Scientist: A protein surface that mixes greasy side chains with charged ones is hard to grip, because a binder must make up for the water it strips from each polar group. That is the problem for a 63-residue minibinder against this phosphoesterase from Bacillota.

The target sequence is: MKVCLALLVDYKLQNYARKIAFDINRKYNTGFIAARLPQHVTLGPLFEVQDIKYVEEYFDFLAKSLKPLEIKFTSIDLRIIGDEKDGLGVLWMDIEENDNLRELHNRIYKDIGERSWKADEIFGDGIYHFHSTIALGKQPPYVYKEIYDNIQNKQIDYTCLVKEIALFCPSDDENRMGTYITYKKLPLGGEE

The starting binder is: MRYIEIVATDGDNPEDLFQAFIREFRPYLSRSQLDRLRRALNRGDKKELIDAMIDIAMRYYGQ

Predicted structure:
Amino acid sequence: MKVCLALLVDYKLQNYARKIAFDINRKYNTGFIAARLPQHVTLGPLFEVQDIKYVEEYFDFLAKSLKPLEIKFTSIDLRIIGDEKDGLGVLWMDIEENDNLRELHNRIYKDIGERSWKADEIFGDGIYHFHSTIALGKQPPYVYKEIYDNIQNKQIDYTCLVKEIALFCPSDDENRMGTYITYKKLPLGGEE
Amino acid sequence: MRYIEIVATDGDNPEDLFQAFIREFRPYLSRSQLDRLRRALNRGDKKELIDAMIDIAMRYYGQ
């Protein structure tokens, strides 16, 4: 199964992003593909494991070894992939580059390799762009452009103190988009 | 500062779509993903190319 690791945003951003997801769904029928998970920042590649138990030991160790970290969310951004009718539209919260977050991403990537877990090729060769997805995919891209254009204030400029890490796994062997669920979440840090 | 990033083009030309996608996603692509995109482009099927681009983008954005 393919799993991933993510940081959970604070309660203010959970509410903020969820309100946007609900509001746009009522008007535009955008659904809740992203909102099936808590609002999060994906840390590393999807990676293949035979049994969730093997990654759970690593996850427990990782969570205990980390401290809470600050992440600055800057703005609501729009991404459009492909044709404006047949492509993918994505609305997300963009994140200012952060040395601690980058180091954590790189550490996870290295740790996956050392354990011979096969990482997803999508994240293997590039510089990962940190983000937190609000909504995507159910409507054509031109709908997401209209939503984006109608958001009155796209600035966030909020520094979140992230205190929780999560392990996500598939809920269904055959489902496509939006099949991931929270397997486990733990507080960051052995400092208290 | 507000930010819009568009990876779409005005035209229906598969080559233009491919170049726009590569410009934005090149740092994130593996060789096998790039080869998949090139195969779709070489077959000249715009729908297949867009579907391949969506599959890649969903793994990046749709966690």

Colleague: Every structure and binding outcome here comes from a model, and none is a measurement. The starting binder has no reliably predicted placement. Each step is compared with the parent sequence, the best design so far. Substitutions are always in the binder, and residues numbered above 63 are always the target's.

Scientist: What does Q63H do at the binder's C-terminus?

Colleague: Predicted affinity is essentially unchanged. With either an amide or an imidazole on this loop, the binder's position stays uncertain, so the parent sequence stays.

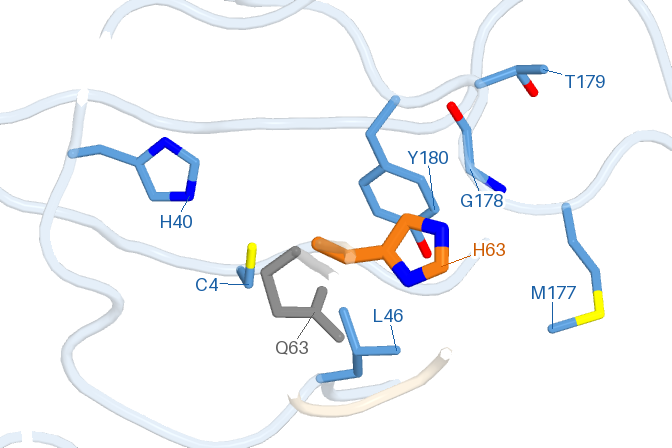
Q63H, with the old side chain in gray, the new one in orange and target residues, including His40, Leu46 and Met177, in blue. Each close-up shows one of several predicted models, with close polar atoms joined by dashes; the text counts only contacts that most of the models share.

Scientist: And R59K, in the third helix?

Colleague: Computed binding stays level. Lys59 keeps the positive charge and is modelled near the target's Lys2, a like charge. The parent offers no dependable contacts for comparison, and the substitution is dropped.

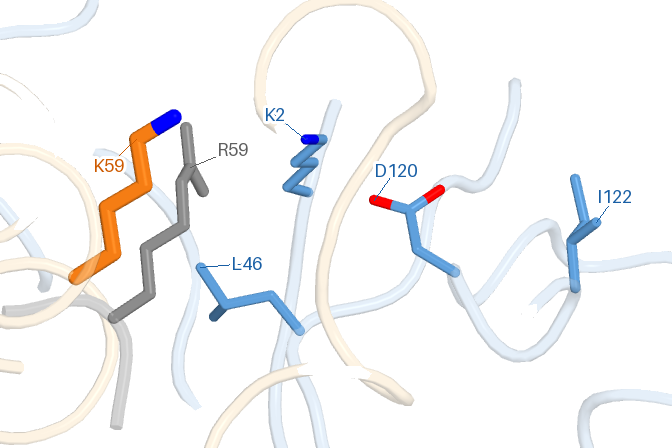
R59K with target Lys2, Leu46, Asp120 and Ile122.

Scientist: What about I4V+R59K, which also changes the binder's strand?

Colleague: The pair ties with the parent by the score. Val4 grazes Leu78 and Arg79, while Lys59 forms a salt bridge with Asp120 but remains near the target's Lys2. These contacts bring no net gain, and neither substitution is kept.

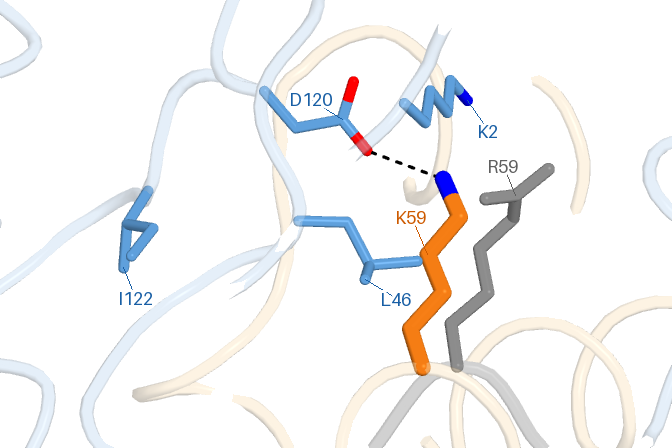
R59K, from the paired substitution, with target Lys2, Leu46, Asp120 and Ile122.

Scientist: How does Q63N fare?

Colleague: It is computed to be neutral. Shortening the terminal amide side chain leaves the placement unresolved, so the starting sequence remains the parent.

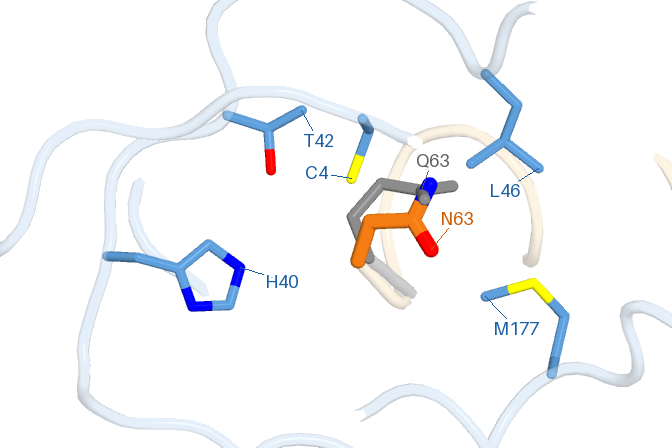
Q63N with target residues including His40, Thr42, Leu46 and Met177.

Scientist: What happens with Y61W, late in the third helix?

Colleague: Predicted affinity increases greatly. Where the tyrosine version had no settled position, Trp61 lies against Arg79, Ile80, Ile81, Leu88, Val90 and Trp92, a mostly nonpolar patch on the target's strands. The broader indole probably covers enough of it to anchor the binder. This becomes the parent sequence.

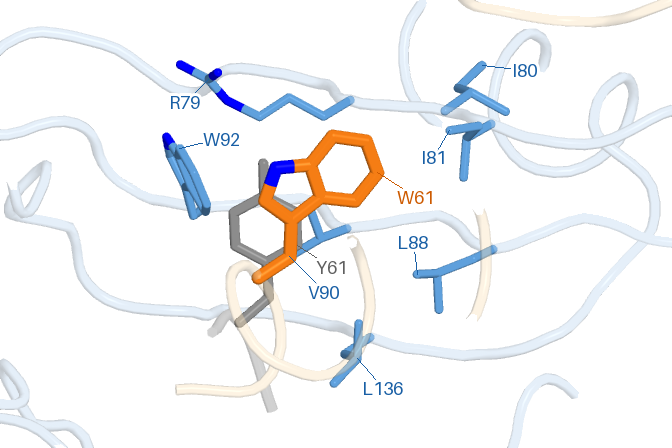
Y61W with target Arg79, Ile80, Ile81, Leu88, Val90, Trp92 and Leu136.

Scientist: And Y28E, in the first helix?

Colleague: Computed binding goes down. Tyr28 rests on Ile127 and hydrogen-bonds to its backbone, whereas Glu28 only skims the stretch from Glu121 to His129. Tyr60 gains a hydrogen bond to the backbone of Ile122, but Val7 loses its packing on Ile80, and Ile50 on Asp83. A carboxylate seems a poor replacement for a ring beside this rather acidic loop. Tyr28 stays.

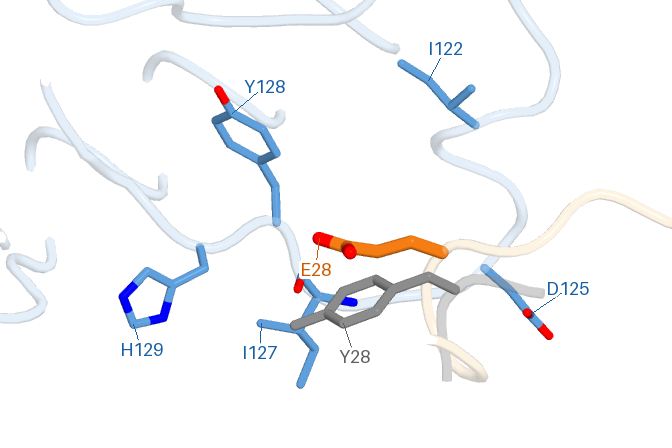
Y28E with target Ile122, Asp125, Ile127, Tyr128 and His129.

Scientist: What comes of I4V+D12T?

Colleague: This variant is expected to be a stronger binder, and both substitutions enter the parent sequence. Like isoleucine, Val4 makes backbone hydrogen bonds with Leu78 and Ile80 and leans on Arg79. Loop position 12 has no lasting target contact before or after. Glu5 loses its packing on Lys145, and Asp10 is no longer close to the like-charged Glu84. That may ease repulsion, but neither substitution can be credited alone.

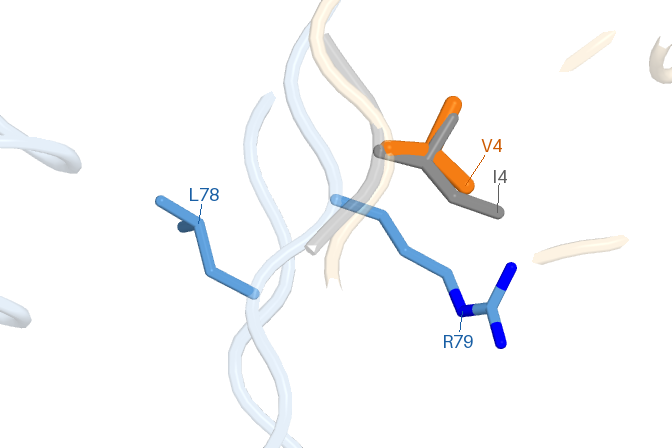
I4V, from the paired substitution, with target Leu78 and Arg79.

Scientist: Further along the strand, what does I6K do?

Colleague: Predicted affinity decreases sharply. Ile6 pairs its backbone with Ile80 and Gly82 and packs against Ile81, while Lys6 holds no steady contact. The binder shifts: Val4 loses its hold on Leu78 and Arg79, and Glu5 on Ile80, as Leu17, Phe21 and Glu24 find new contacts. A charge beside Ile81 probably disrupts the strand pairing, so Ile6 is retained.

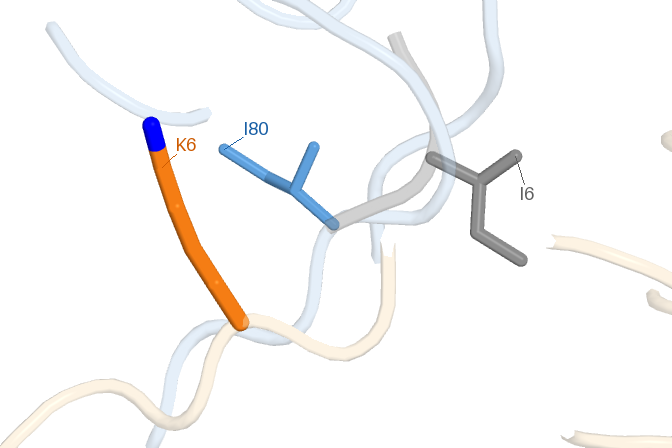
I6K with target Ile80, the old binder laid onto the new pose.

Scientist: And its neighbor, with E5F?

Colleague: It is far inferior by the score, so Glu5 remains. Phe5 touches Ile80 just as glutamate does, but Val4 loses its backbone bonds to Leu78 and Ile80, and Tyr3 comes off Leu78. The bulky ring may keep the strands from lying together.

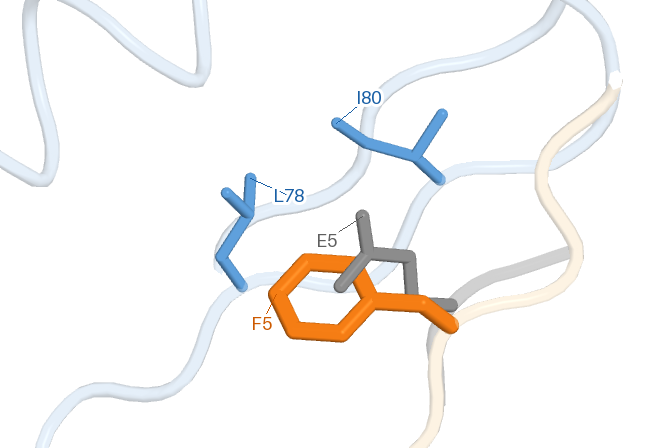
E5F with target Leu78 and Ile80, the old binder laid onto the new pose.

Scientist: What about R2Y, in the N-terminal loop?

Colleague: Computed binding goes down steeply. Arg2 makes a hydrogen bond to Asp77 involving backbone, and Tyr2 finds no stable partner. Farther away, Met58 also loses its contact with Lys138. The parent is unchanged.

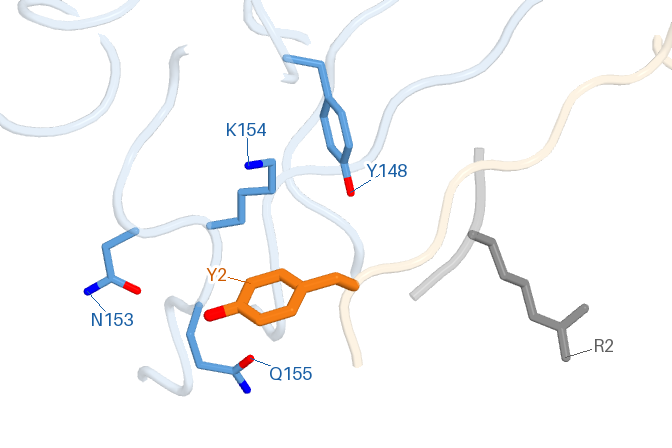
R2Y with target Tyr148, Asn153, Lys154 and Gln155, the old binder laid onto the new pose.

Scientist: And R2M at the same position?

Colleague: That is computed to be strongly unfavorable, and Arg2 stays. Met2 loses the hydrogen bond and only brushes Asp77, Tyr148, Lys154 and Gln155. Trp61 gains a backbone hydrogen bond to Thr133, but Tyr28 leaves Phe123. With both a ring and a flexible neutral chain faring badly, arginine's charge or polarity may matter near Asp77.

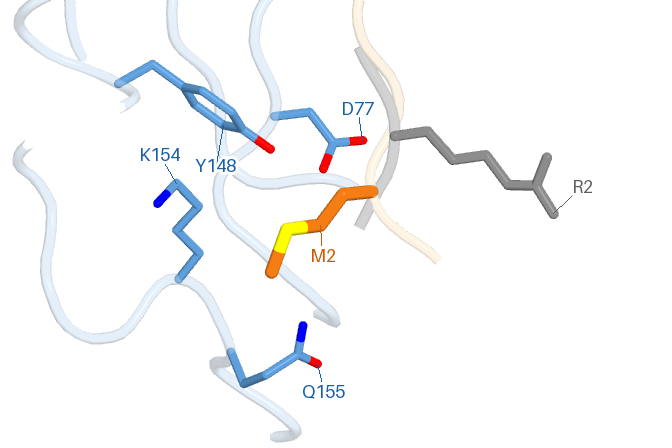
R2M with target Asp77, Tyr148, Lys154 and Gln155.

Scientist: How does F25E, in the first helix, compare?

Colleague: It is expected to be a much weaker binder and is discarded. Phe25 has only a glancing contact with Ile81, and Glu25 has none that persists. Trp61 gains the bond to Thr133, but packing is lost between Tyr28 and Phe123, Met58 and Lys138, and Trp61 and Ile80. These scattered losses suggest that Phe25 supports the binder's own fold.

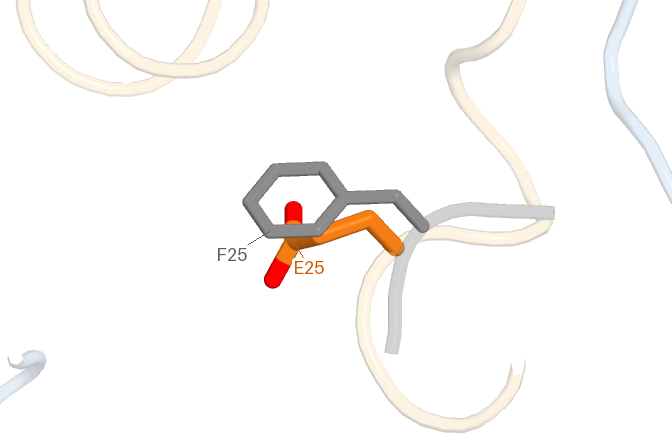
F25E, with the old binder laid onto the new pose and no target residue near enough to draw.

Scientist: What does I50T+W61T do in the third helix?

Colleague: Predicted affinity decreases by a wide margin, and the pair is rejected. In the parent, Ile50 sits on Gly82 and Asp83, and Trp61 covers the patch around Leu88, Val90 and Trp92. With two small polar threonines, the binder has no reliable placement. Lost nonpolar surface is the likely cause, though each substitution's share is unknown.

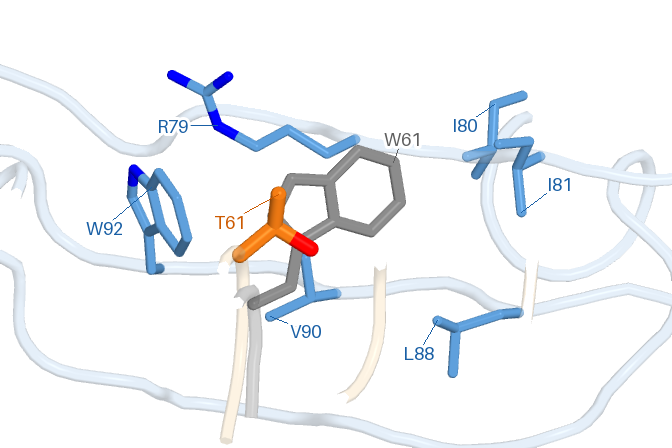
W61T with target Arg79, Ile80, Ile81, Leu88, Val90 and Trp92, the variant laid onto the earlier design's pose.

Scientist: And A57D, between those positions?

Colleague: By the score it is greatly inferior. Ala57 lightly touches Ile81 and Leu88, and with aspartate the predicted placement becomes uncertain. A carboxylate there would presumably shed water with only hydrocarbon for company. Alanine is kept.

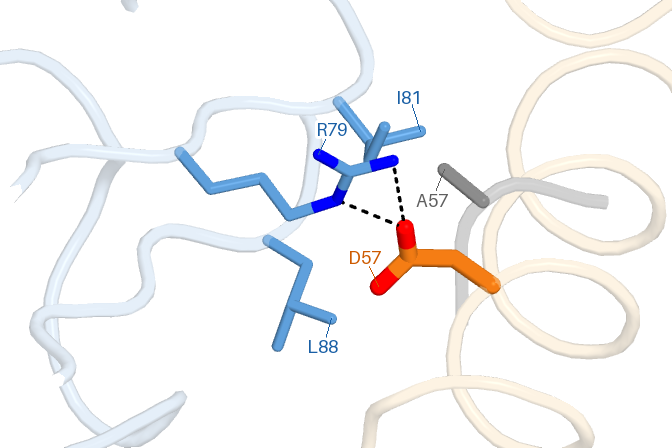
A57D with target Arg79, Ile81 and Leu88.

Scientist: Next door, what about M58L?

Colleague: Computed binding goes up, and this is the new parent sequence. Met58 reaches Leu88, Leu136, Lys138 and Met177. Leu58 keeps just the two leucines, while Ile54 gains packing on Asp86. The less flexible, branched side chain may seat the helix better, even with fewer partners.

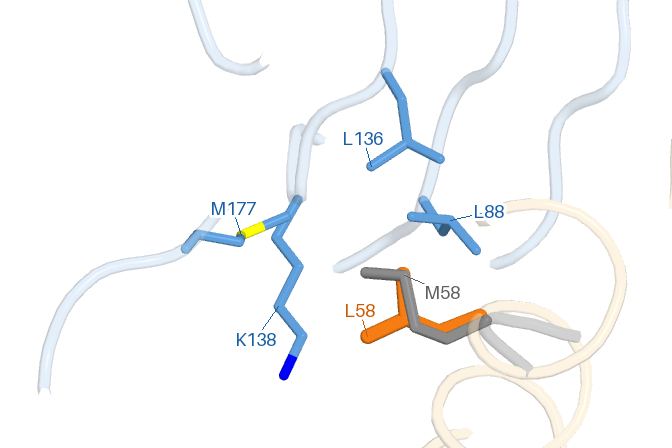
M58L with target Leu88, Leu136, Lys138 and Met177.

Scientist: One helical turn earlier, what does I54V do?

Colleague: It is computed to be unfavorable, so Ile54 stays. Isoleucine rests on Asp86 and Gly87, valine on Ile81 and Gly87. Val7 picks up Asp83 and Tyr28 picks up Ile127, but Lys47 loses its salt bridge with Asp86, and Pro27 its backbone bonding with Asp125 and Gly126. One carbon fewer may let the helix settle differently, at the expense of those polar contacts.

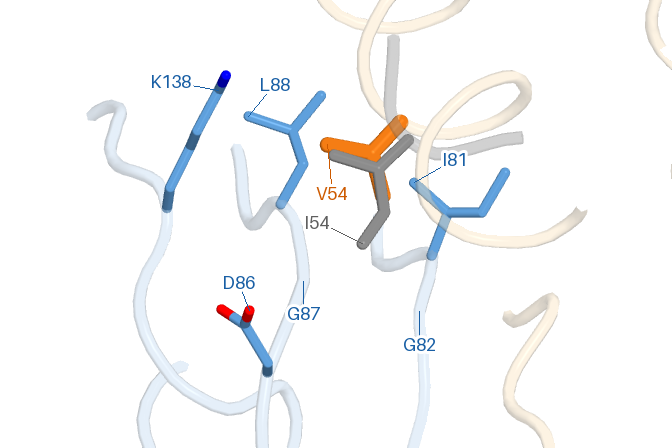
I54V with target Ile81, Gly82, Asp86, Gly87, Leu88 and Lys138.

Scientist: Back on the strand, what about E5D?

Colleague: Predicted affinity decreases greatly, and it is not adopted. Glu5 packs on Ile80, but the shorter Asp5 hardly reaches Ile80 or Leu78. Arg2 and Ala8 gain contacts, while Tyr28 loses Phe123, Ile54 loses Asp86 and Trp61 loses Leu88. Aspartate also suits strands poorly. Taken with E5F, this suggests that the position needs glutamate's reach and slim shape, since neither charge nor greasiness alone suffices.

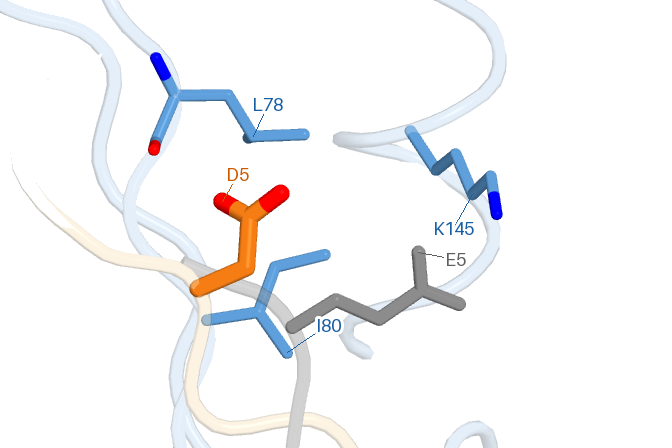
E5D with target Leu78, Ile80 and Lys145.

Scientist: Which design is best overall?

Colleague: The one carrying I4V+D12T+M58L+Y61W. It is far superior to the start by the score, and its interface is predicted with confidence.

Its sequence is: MRYVEIVATDGTNPEDLFQAFIREFRPYLSRSQLDRLRRALNRGDKKELIDAMIDIALRYWGQ

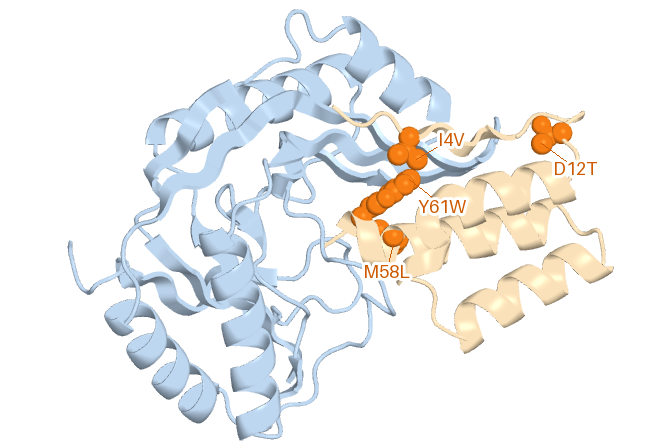
The final complex, with the target in pale blue, the binder in pale orange and side chains that differ from the start as orange spheres.

Scientist: So what does this target want from a binder?

Colleague: The predictions favor a strand, binder residues 4 to 8, that pairs its backbone with the target's Leu78, Ile80 and Gly82. They prefer a branched hydrophobe at 6, glutamate at 5 and arginine just ahead at 2. Alongside it, they favor a helix with a nonpolar face: tryptophan at 61 over Leu88, Val90 and Trp92, leucine at 58 against Leu88 and Leu136, small alanine at 57 beside Ile81, and isoleucine at 54. Ile50 and the salt bridge from Lys47 to Asp86 extend that face, though neither is tested alone. In the first helix, Tyr28 holds the target's loop around Phe123 and Ile127, and Phe25 probably braces the fold.

They disfavor the charges introduced at binder positions 6, 25, 28 and 57, a neutral side chain at 2, a ring or shorter acid at 5, and trimming the third helix's hydrophobes at 54 or at 50 and 61 together.